A phenylalanine set on a helix stood out in a binding site built mostly from strands and loops. It belonged to the target, a MOSC domain-containing protein from Chloroflexota, against which a 64-residue minibinder was varied. All structures and changes in binding described here came from prediction, not from experiment.

Target sequence: MREIGRIEFVQVQSDPLKATVDGVHIYLPTPLLHVESLKLTSDGIFGITTEGDEVIDAHHAHHPKSRHRGINGISLGFIHHYDAMRDRFGAHLVEGIAGENIIVRAFEDALPLNLGDTLYIRCQAGNLIQLDEVMVATPCNEFSRFCAGQDIQAAELKATLQFLGDGRRGYYATLNGPLCTIHPGDTLLSVD

Starting binder: MSRIVEVPVELLDPEIRKNAKKAFAYVFTINGKEYVFIHYVDKKGRVRPAEANEKILEFLEKAR

Computed backbone of the complex, before any changes:
Amino acid sequence: MREIGRIEFVQVQSDPLKATVDGVHIYLPTPLLHVESLKLTSDGIFGITTEGDEVIDAHHAHHPKSRHRGINGISLGFIHHYDAMRDRFGAHLVEGIAGENIIVRAFEDALPLNLGDTLYIRCQAGNLIQLDEVMVATPCNEFSRFCAGQDIQAAELKATLQFLGDGRRGYYATLNGPLCTIHPGDTLLSVD
Amino acid sequence: MSRIVEVPVELLDPEIRKNAKKAFAYVFTINGKEYVFIHYVDKKGRVRPAEANEKILEFLEKAR
């Protein structure tokens, strides 16, 4: 196994990051919540606040507004991808603004990323957590317009989707093991 | 015409100002009506909403 990076912070979406304004779907990142730790389940994520409260993530199968039904219930994003997004689109693309649960600072010698379909998280206690069905997240029009402008033309929207679609918008994964908890400072690993 | 404009945190409402690290206005027009949504990043890195108060609206007009 190869060390990819370290978890910088973790977060949940307390509600979906899309809103409808006068019949138009737009991206609004305001229900993001940084948390102390994540409780991972096969159905998705709970955030654990510093007060010890559990907050269900919007992609968890049992979230009242979940559109994913537990599919793609865990998401990862990388800080160097946010660097690239800021270079292209501007300072509003702060780390985690796309709503990924796990924000990773990749080690320089692990770049360029080659993740495969299985990842591991090594906790501080040394135990390994397996993540399966790792896949590139498909960017949506709403987030693309948040990046580049709400009223951009079709050609610029297409170029933005292509720029985001090579993993810069992040990755999804699924827990295929027992319920577990992860924290900032834990290590992300790939299979060689 | 849509735009995203960095907003000085000093213009945020007092109850959130000291806790804000960065702020942005997302400005767009739908069906001839202009909408303004304010987001700020707090000192813990969380993305939070804020009201588009008169100082912010005046700032956005000058930055147009």

The starting binder met the target mainly through its four strands. Each round applied one or more swaps to the reference, meaning the best design up to that point.

## Round 1: M1N+H39F

The binder's Met1 only grazed target Asp151, while His39, on its third strand, lay against target Pro29 and Thr30. With M1N+H39F, the design outperformed the start in silico and became the reference.

Asn1 remained as marginal as the methionine had been. Phe39 packed against the target's helical Phe146, which binder Ile4 now reached as well. This nonpolar cluster was the likelier source of the gain, although neither swap was tested alone.

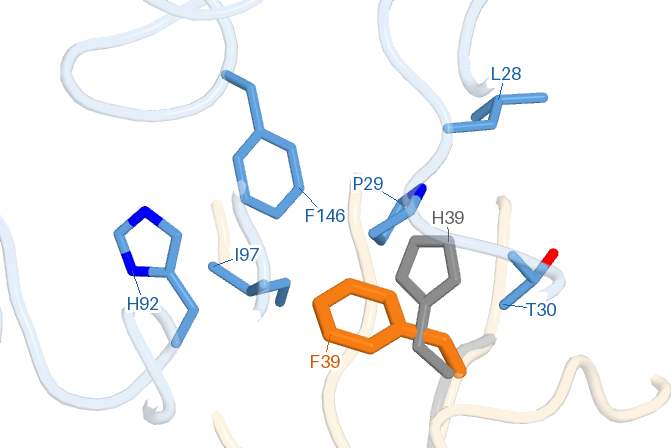
H39F, with the old side chain in gray, the new one in orange and target residues, including Pro29, Thr30 and Phe146, in blue. Only one of the repeated predictions is pictured each time, with dashes for its possible hydrogen bonds; only those that persist from model to model count as bonds in the text.

## Round 2: F24E

Phe24, on the binder's second strand, covered Ala91, His92 and Val94 in a target loop. F24E underperformed the reference by a wide margin in silico.

The variant could not be placed on the target with confidence, so its contacts were unknown. Presumably a carboxylate, which is costly to take out of water, was a poor substitute for a broad ring on this largely nonpolar patch.

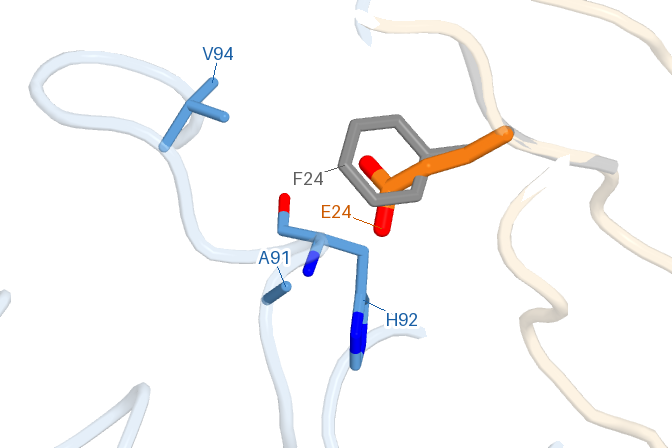
F24E, overlaid on the reference pose, beside target Ala91, His92 and Val94.

## Round 3: E6F

E6F put a ring on the binder's first strand, where Glu6 had just brushed target Ala91. The variant underperformed in silico and was dropped.

Phe6 did pack against Ala91, but binder Phe24 lost that same partner, and binder Ile4 and Phe39 both parted from target Phe146. The added ring appeared to compete for occupied surface and unsettle the packing nearby.

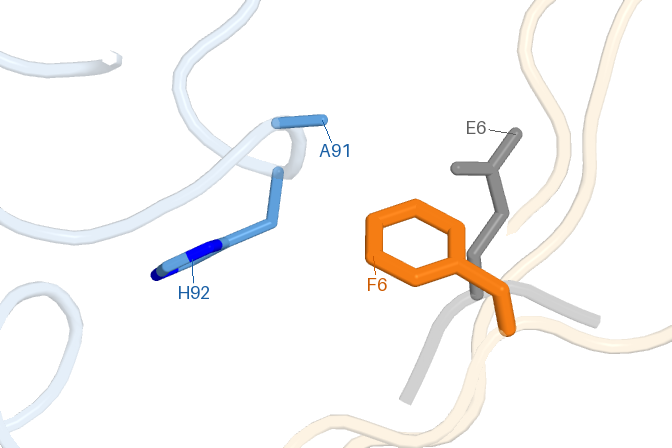
E6F with target Ala91 and His92.

## Round 4: R46Y

On the binder's fourth strand, Arg46 made only glancing contact with target Leu33 and His34. R46Y drew level with the reference in silico and was not kept.

Tyr46 rested on Leu33, and binder Val47 formed a backbone-to-backbone hydrogen bond with target Leu32. However, binder Val41 lost contact with target Val94, so the gains and the loss may have cancelled.

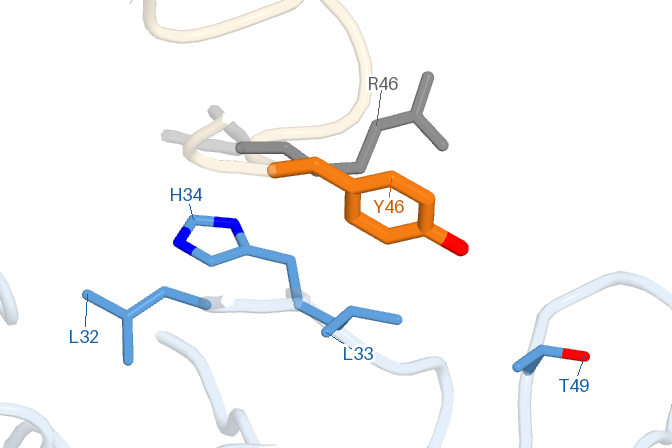
R46Y near target Leu32, Leu33, His34 and Thr49.

## Round 5: F24L

F24L replaced the binder ring that spanned target Ala91, His92 and Val94 with a smaller, branched hydrocarbon. In silico, it underperformed heavily.

Leu24 held on to His92 alone. Farther off, binder Lys44 and Gly45 lost their backbone hydrogen bonds to target His34, while binder Asn31 gained packing on target Asp22. Hydrophobicity by itself seemed insufficient here, probably because leucine lacked the reach and flat face of a ring.

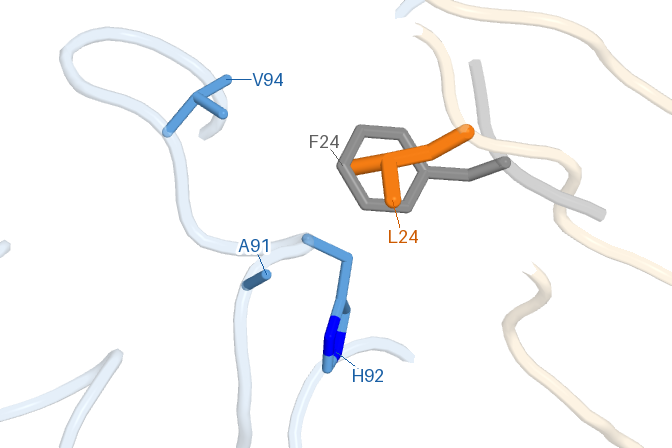
F24L against target Ala91, His92 and Val94.

## Round 6: Y26F+Y35F

Binder Tyr26 lay on target Phe146 and hydrogen-bonded to Gln150, and binder Tyr35 touched target Val21. Removing both hydroxyl groups with Y26F+Y35F gave a design that underperformed the reference in silico.

Phe26 packed against target Ile26, Leu28 and Phe146, Phe35 stayed on Val21, and binder Ile30 picked up target Asp22. Gln150, however, lost both the hydrogen bond and its contact with binder Phe28. That pointed to the Tyr26 hydroxyl as the costlier loss, though the paired swaps left this unproven.

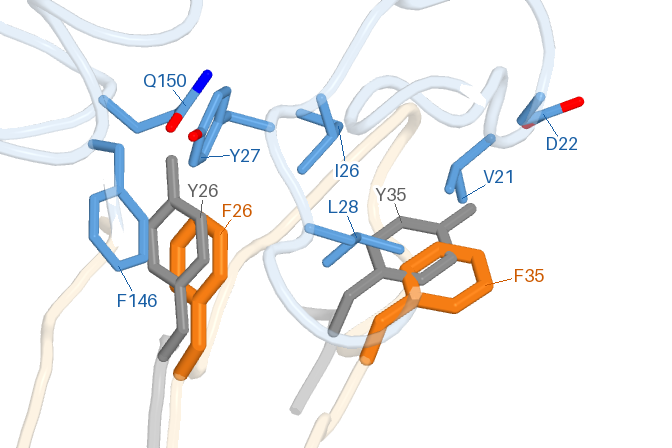
Y26F+Y35F among target Val21, Ile26, Leu28, Phe146 and Gln150.

## Round 7: F28W

From the binder's second strand, Phe28 bridged target Val21, Ile26 and Gln150. The reference outperformed the F28W variant in silico.

Of those partners, Trp28 kept only Ile26. Binder Ile30 gained contact with target Asp22, but the backbone of binder Ser2 lost its hydrogen bond to target Asp151. The indole was probably too bulky to settle where the phenyl ring had fitted, so a larger side chain ended up with fewer partners.

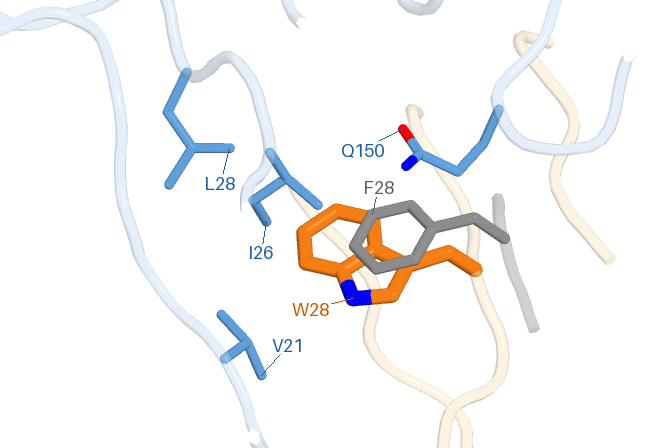
F28W with target Val21, Ile26, Leu28 and Gln150.

## Round 8: F24I

F24I tried a beta-branched residue, a type generally at home in strands, where binder Phe24 met target Ala91, His92 and Val94. It underperformed in silico, though less severely than F24L.

Like leucine, Ile24 reached only His92, again suggesting that a compact aliphatic group covered too little of the loop. The preference of isoleucine for strands may have softened the loss.

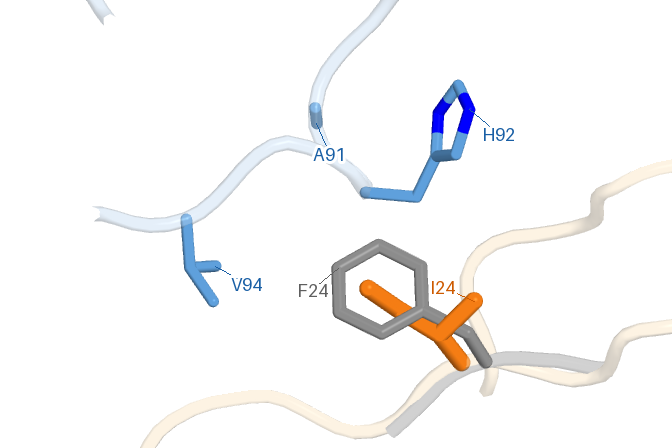
F24I beside target Ala91, His92 and Val94.

## Round 9: I30R

Binder Ile30, also on the second strand, sat against target Val21 and Val24. With I30R, the design underperformed by a large margin in silico.

Arg30 packed on target Asp22 and Val24 and hydrogen-bonded to the Asp22 backbone, and binder Tyr35 also packed on and bonded to Asp22. Yet position 30 no longer touched Val21, and binder Phe28 lost target Gln150. The new polar contacts, which must compete with water, apparently could not repay the lost nonpolar fit.

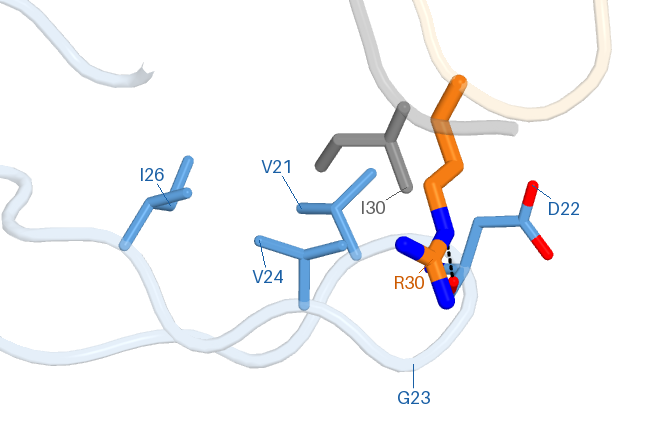
I30R with target Val21, Asp22, Gly23, Val24 and Ile26.

## Round 10: R46N

R46N placed a short, neutral amide where binder Arg46 had skimmed target Leu33 and His34. This variant strongly outperformed the reference in silico and took its place.

Asn46 packed on Leu33 and hydrogen-bonded to the backbone of His34, while the backbone of binder Val47 paired with that of target Leu32. Tyrosine had produced the same packing and pairing without benefit. The difference therefore probably lay in the bond to His34, perhaps helped by binder Val41 keeping its hold on target Val94.

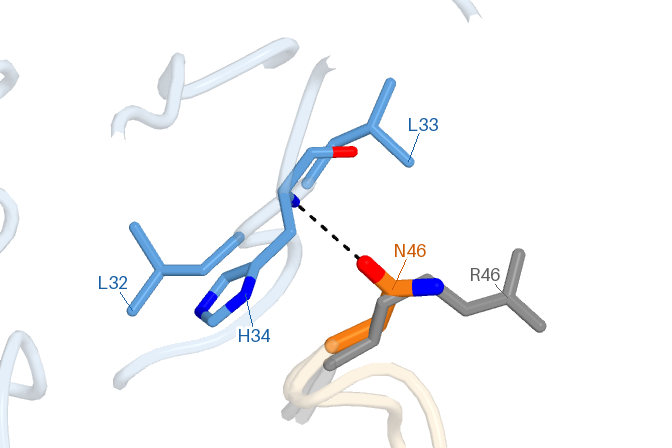
R46N alongside target Leu32, Leu33 and His34.

## Round 11: G45R

The neighboring binder residue, Gly45, used its backbone to hydrogen-bond to target His34. G45R outperformed the new reference in silico and was carried forward.

Arg45 lay against target Phe9 and His34 and formed a salt bridge with Glu95, although the backbone bonds to His34 from binder positions 44 and 45 disappeared. Arginine seemed suited to this spot because its long side chain could rest on rings while its charged tip reached an acid.

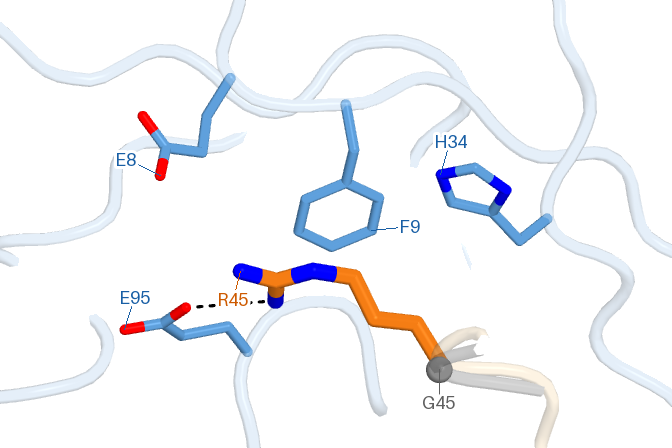
G45R among target Glu8, Phe9, His34 and Glu95.

## Round 12: V47I

Binder Val47 touched target Pro29, Leu32 and Ile97, besides pairing with the Leu32 backbone. Lengthening it through V47I made no appreciable difference in silico, and valine stayed.

Ile47 kept the backbone bond and the packing on Leu32 and Ile97 but gave up Pro29, while binder Phe39 gained contact with Ile97. This looked like an even trade of nonpolar surface.

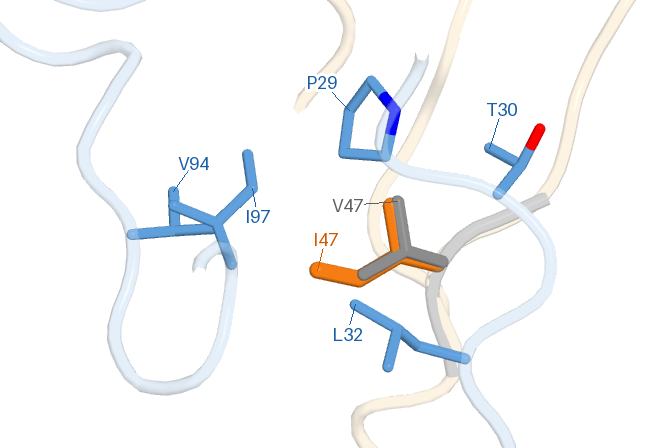
V47I with target Pro29, Thr30, Leu32, Val94 and Ile97.

## Round 13: F24W

F24W enlarged the binder ring lying over target Ala91, His92 and Val94. In silico the variant was on a par with the reference, which was retained.

Trp24 preserved all of those contacts, and binder Ser2 added a hydrogen bond to the backbone of target Asp151. The result supported the idea that this loop favored a broad aromatic face, with little to gain from extra size.

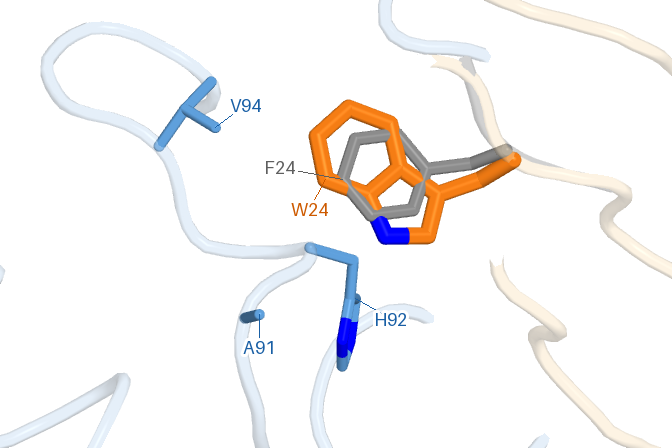
F24W next to target Ala91, His92 and Val94.

## Round 14: F24K

A flexible, positively charged chain took the place of binder Phe24 in F24K, at its seat on target Ala91, His92 and Val94. The design underperformed sharply in silico.

Lys24 touched only His92. Binder Arg45 lost its salt bridge to target Glu95, and binder Ser2 lost a hydrogen bond to target Asp151. New contacts from the binder's Asn1 backbone to Asp151, and from its Val47 to target Thr30, did not compensate. Since both charges had fared poorly at position 24, as had aliphatic groups, the missing ring was the likely common cause.

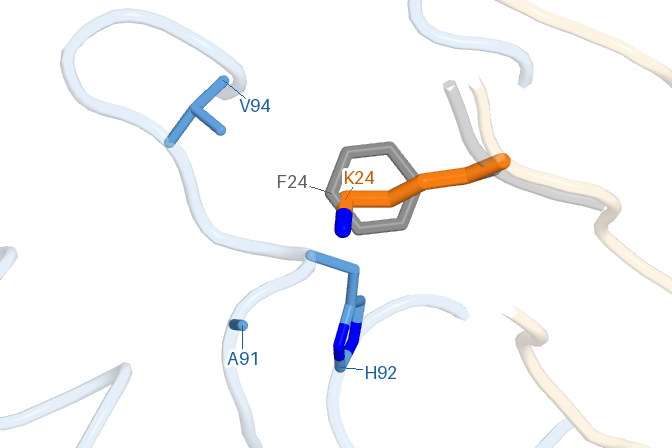
F24K facing target Ala91, His92 and Val94.

## Round 15: V47H

V47H introduced a polar ring where binder Val47 met target Pro29, Leu32 and Ile97. The variant roughly matched the reference in silico and was not adopted.

His47 exchanged Pro29 for target Val94 while keeping Leu32, Ile97 and the backbone bond to Leu32. The position may have been tolerant because that bond did not depend on a particular side chain.

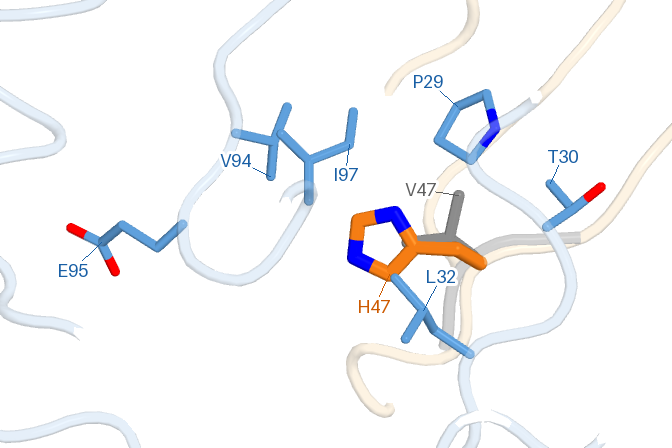
V47H among target Pro29, Leu32, Val94, Glu95 and Ile97.

## The resulting design

The best design was the reference established in round 11, carrying M1N+H39F+G45R+R46N. It far outperformed the starting binder in silico, and its interface was predicted with confidence.

Final binder: NSRIVEVPVELLDPEIRKNAKKAFAYVFTINGKEYVFIFYVDKKRNVRPAEANEKILEFLEKAR

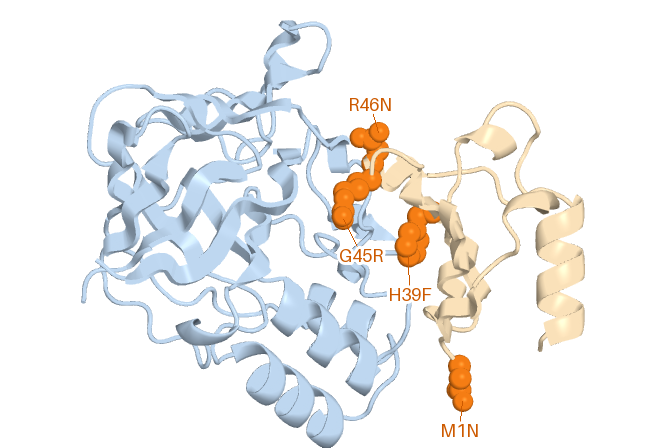
The whole final complex, with the target in pale blue, the binder in pale orange and the side chains that differ from the start as orange spheres.

## What the target favored

The predictions favored a closely fitted nonpolar face on the binder's second and third strands. Position 24 called for an aromatic ring, phenylalanine or tryptophan, across target Ala91, His92 and Val94. Binder Phe28 suited the space between target Val21, Ile26 and Gln150, and binder Ile30 suited target Val21 and Val24. Around target Phe146, the preferred binder residues were Phe39 and Tyr26, the latter also bonding to Gln150, although the evidence for each came from paired swaps.

Along the binder's fourth strand, the predictions rewarded well-placed polar groups: a short amide at 46 to reach the backbone of target His34, and an arginine at 45 to lie on target Phe9 and His34 and pair with Glu95. Binder position 47 accepted valine, isoleucine or histidine, each with its backbone bonded to target Leu32.

Predicted binding suffered when the binder had an aliphatic or charged residue at 24, an arginine at 30, a tryptophan at 28 or a phenylalanine at 6, or lost the hydroxyls at 26 and 35 together. Several of those swaps made new contacts, but the predictions favored additions that left the aromatic and nonpolar core of the interface intact.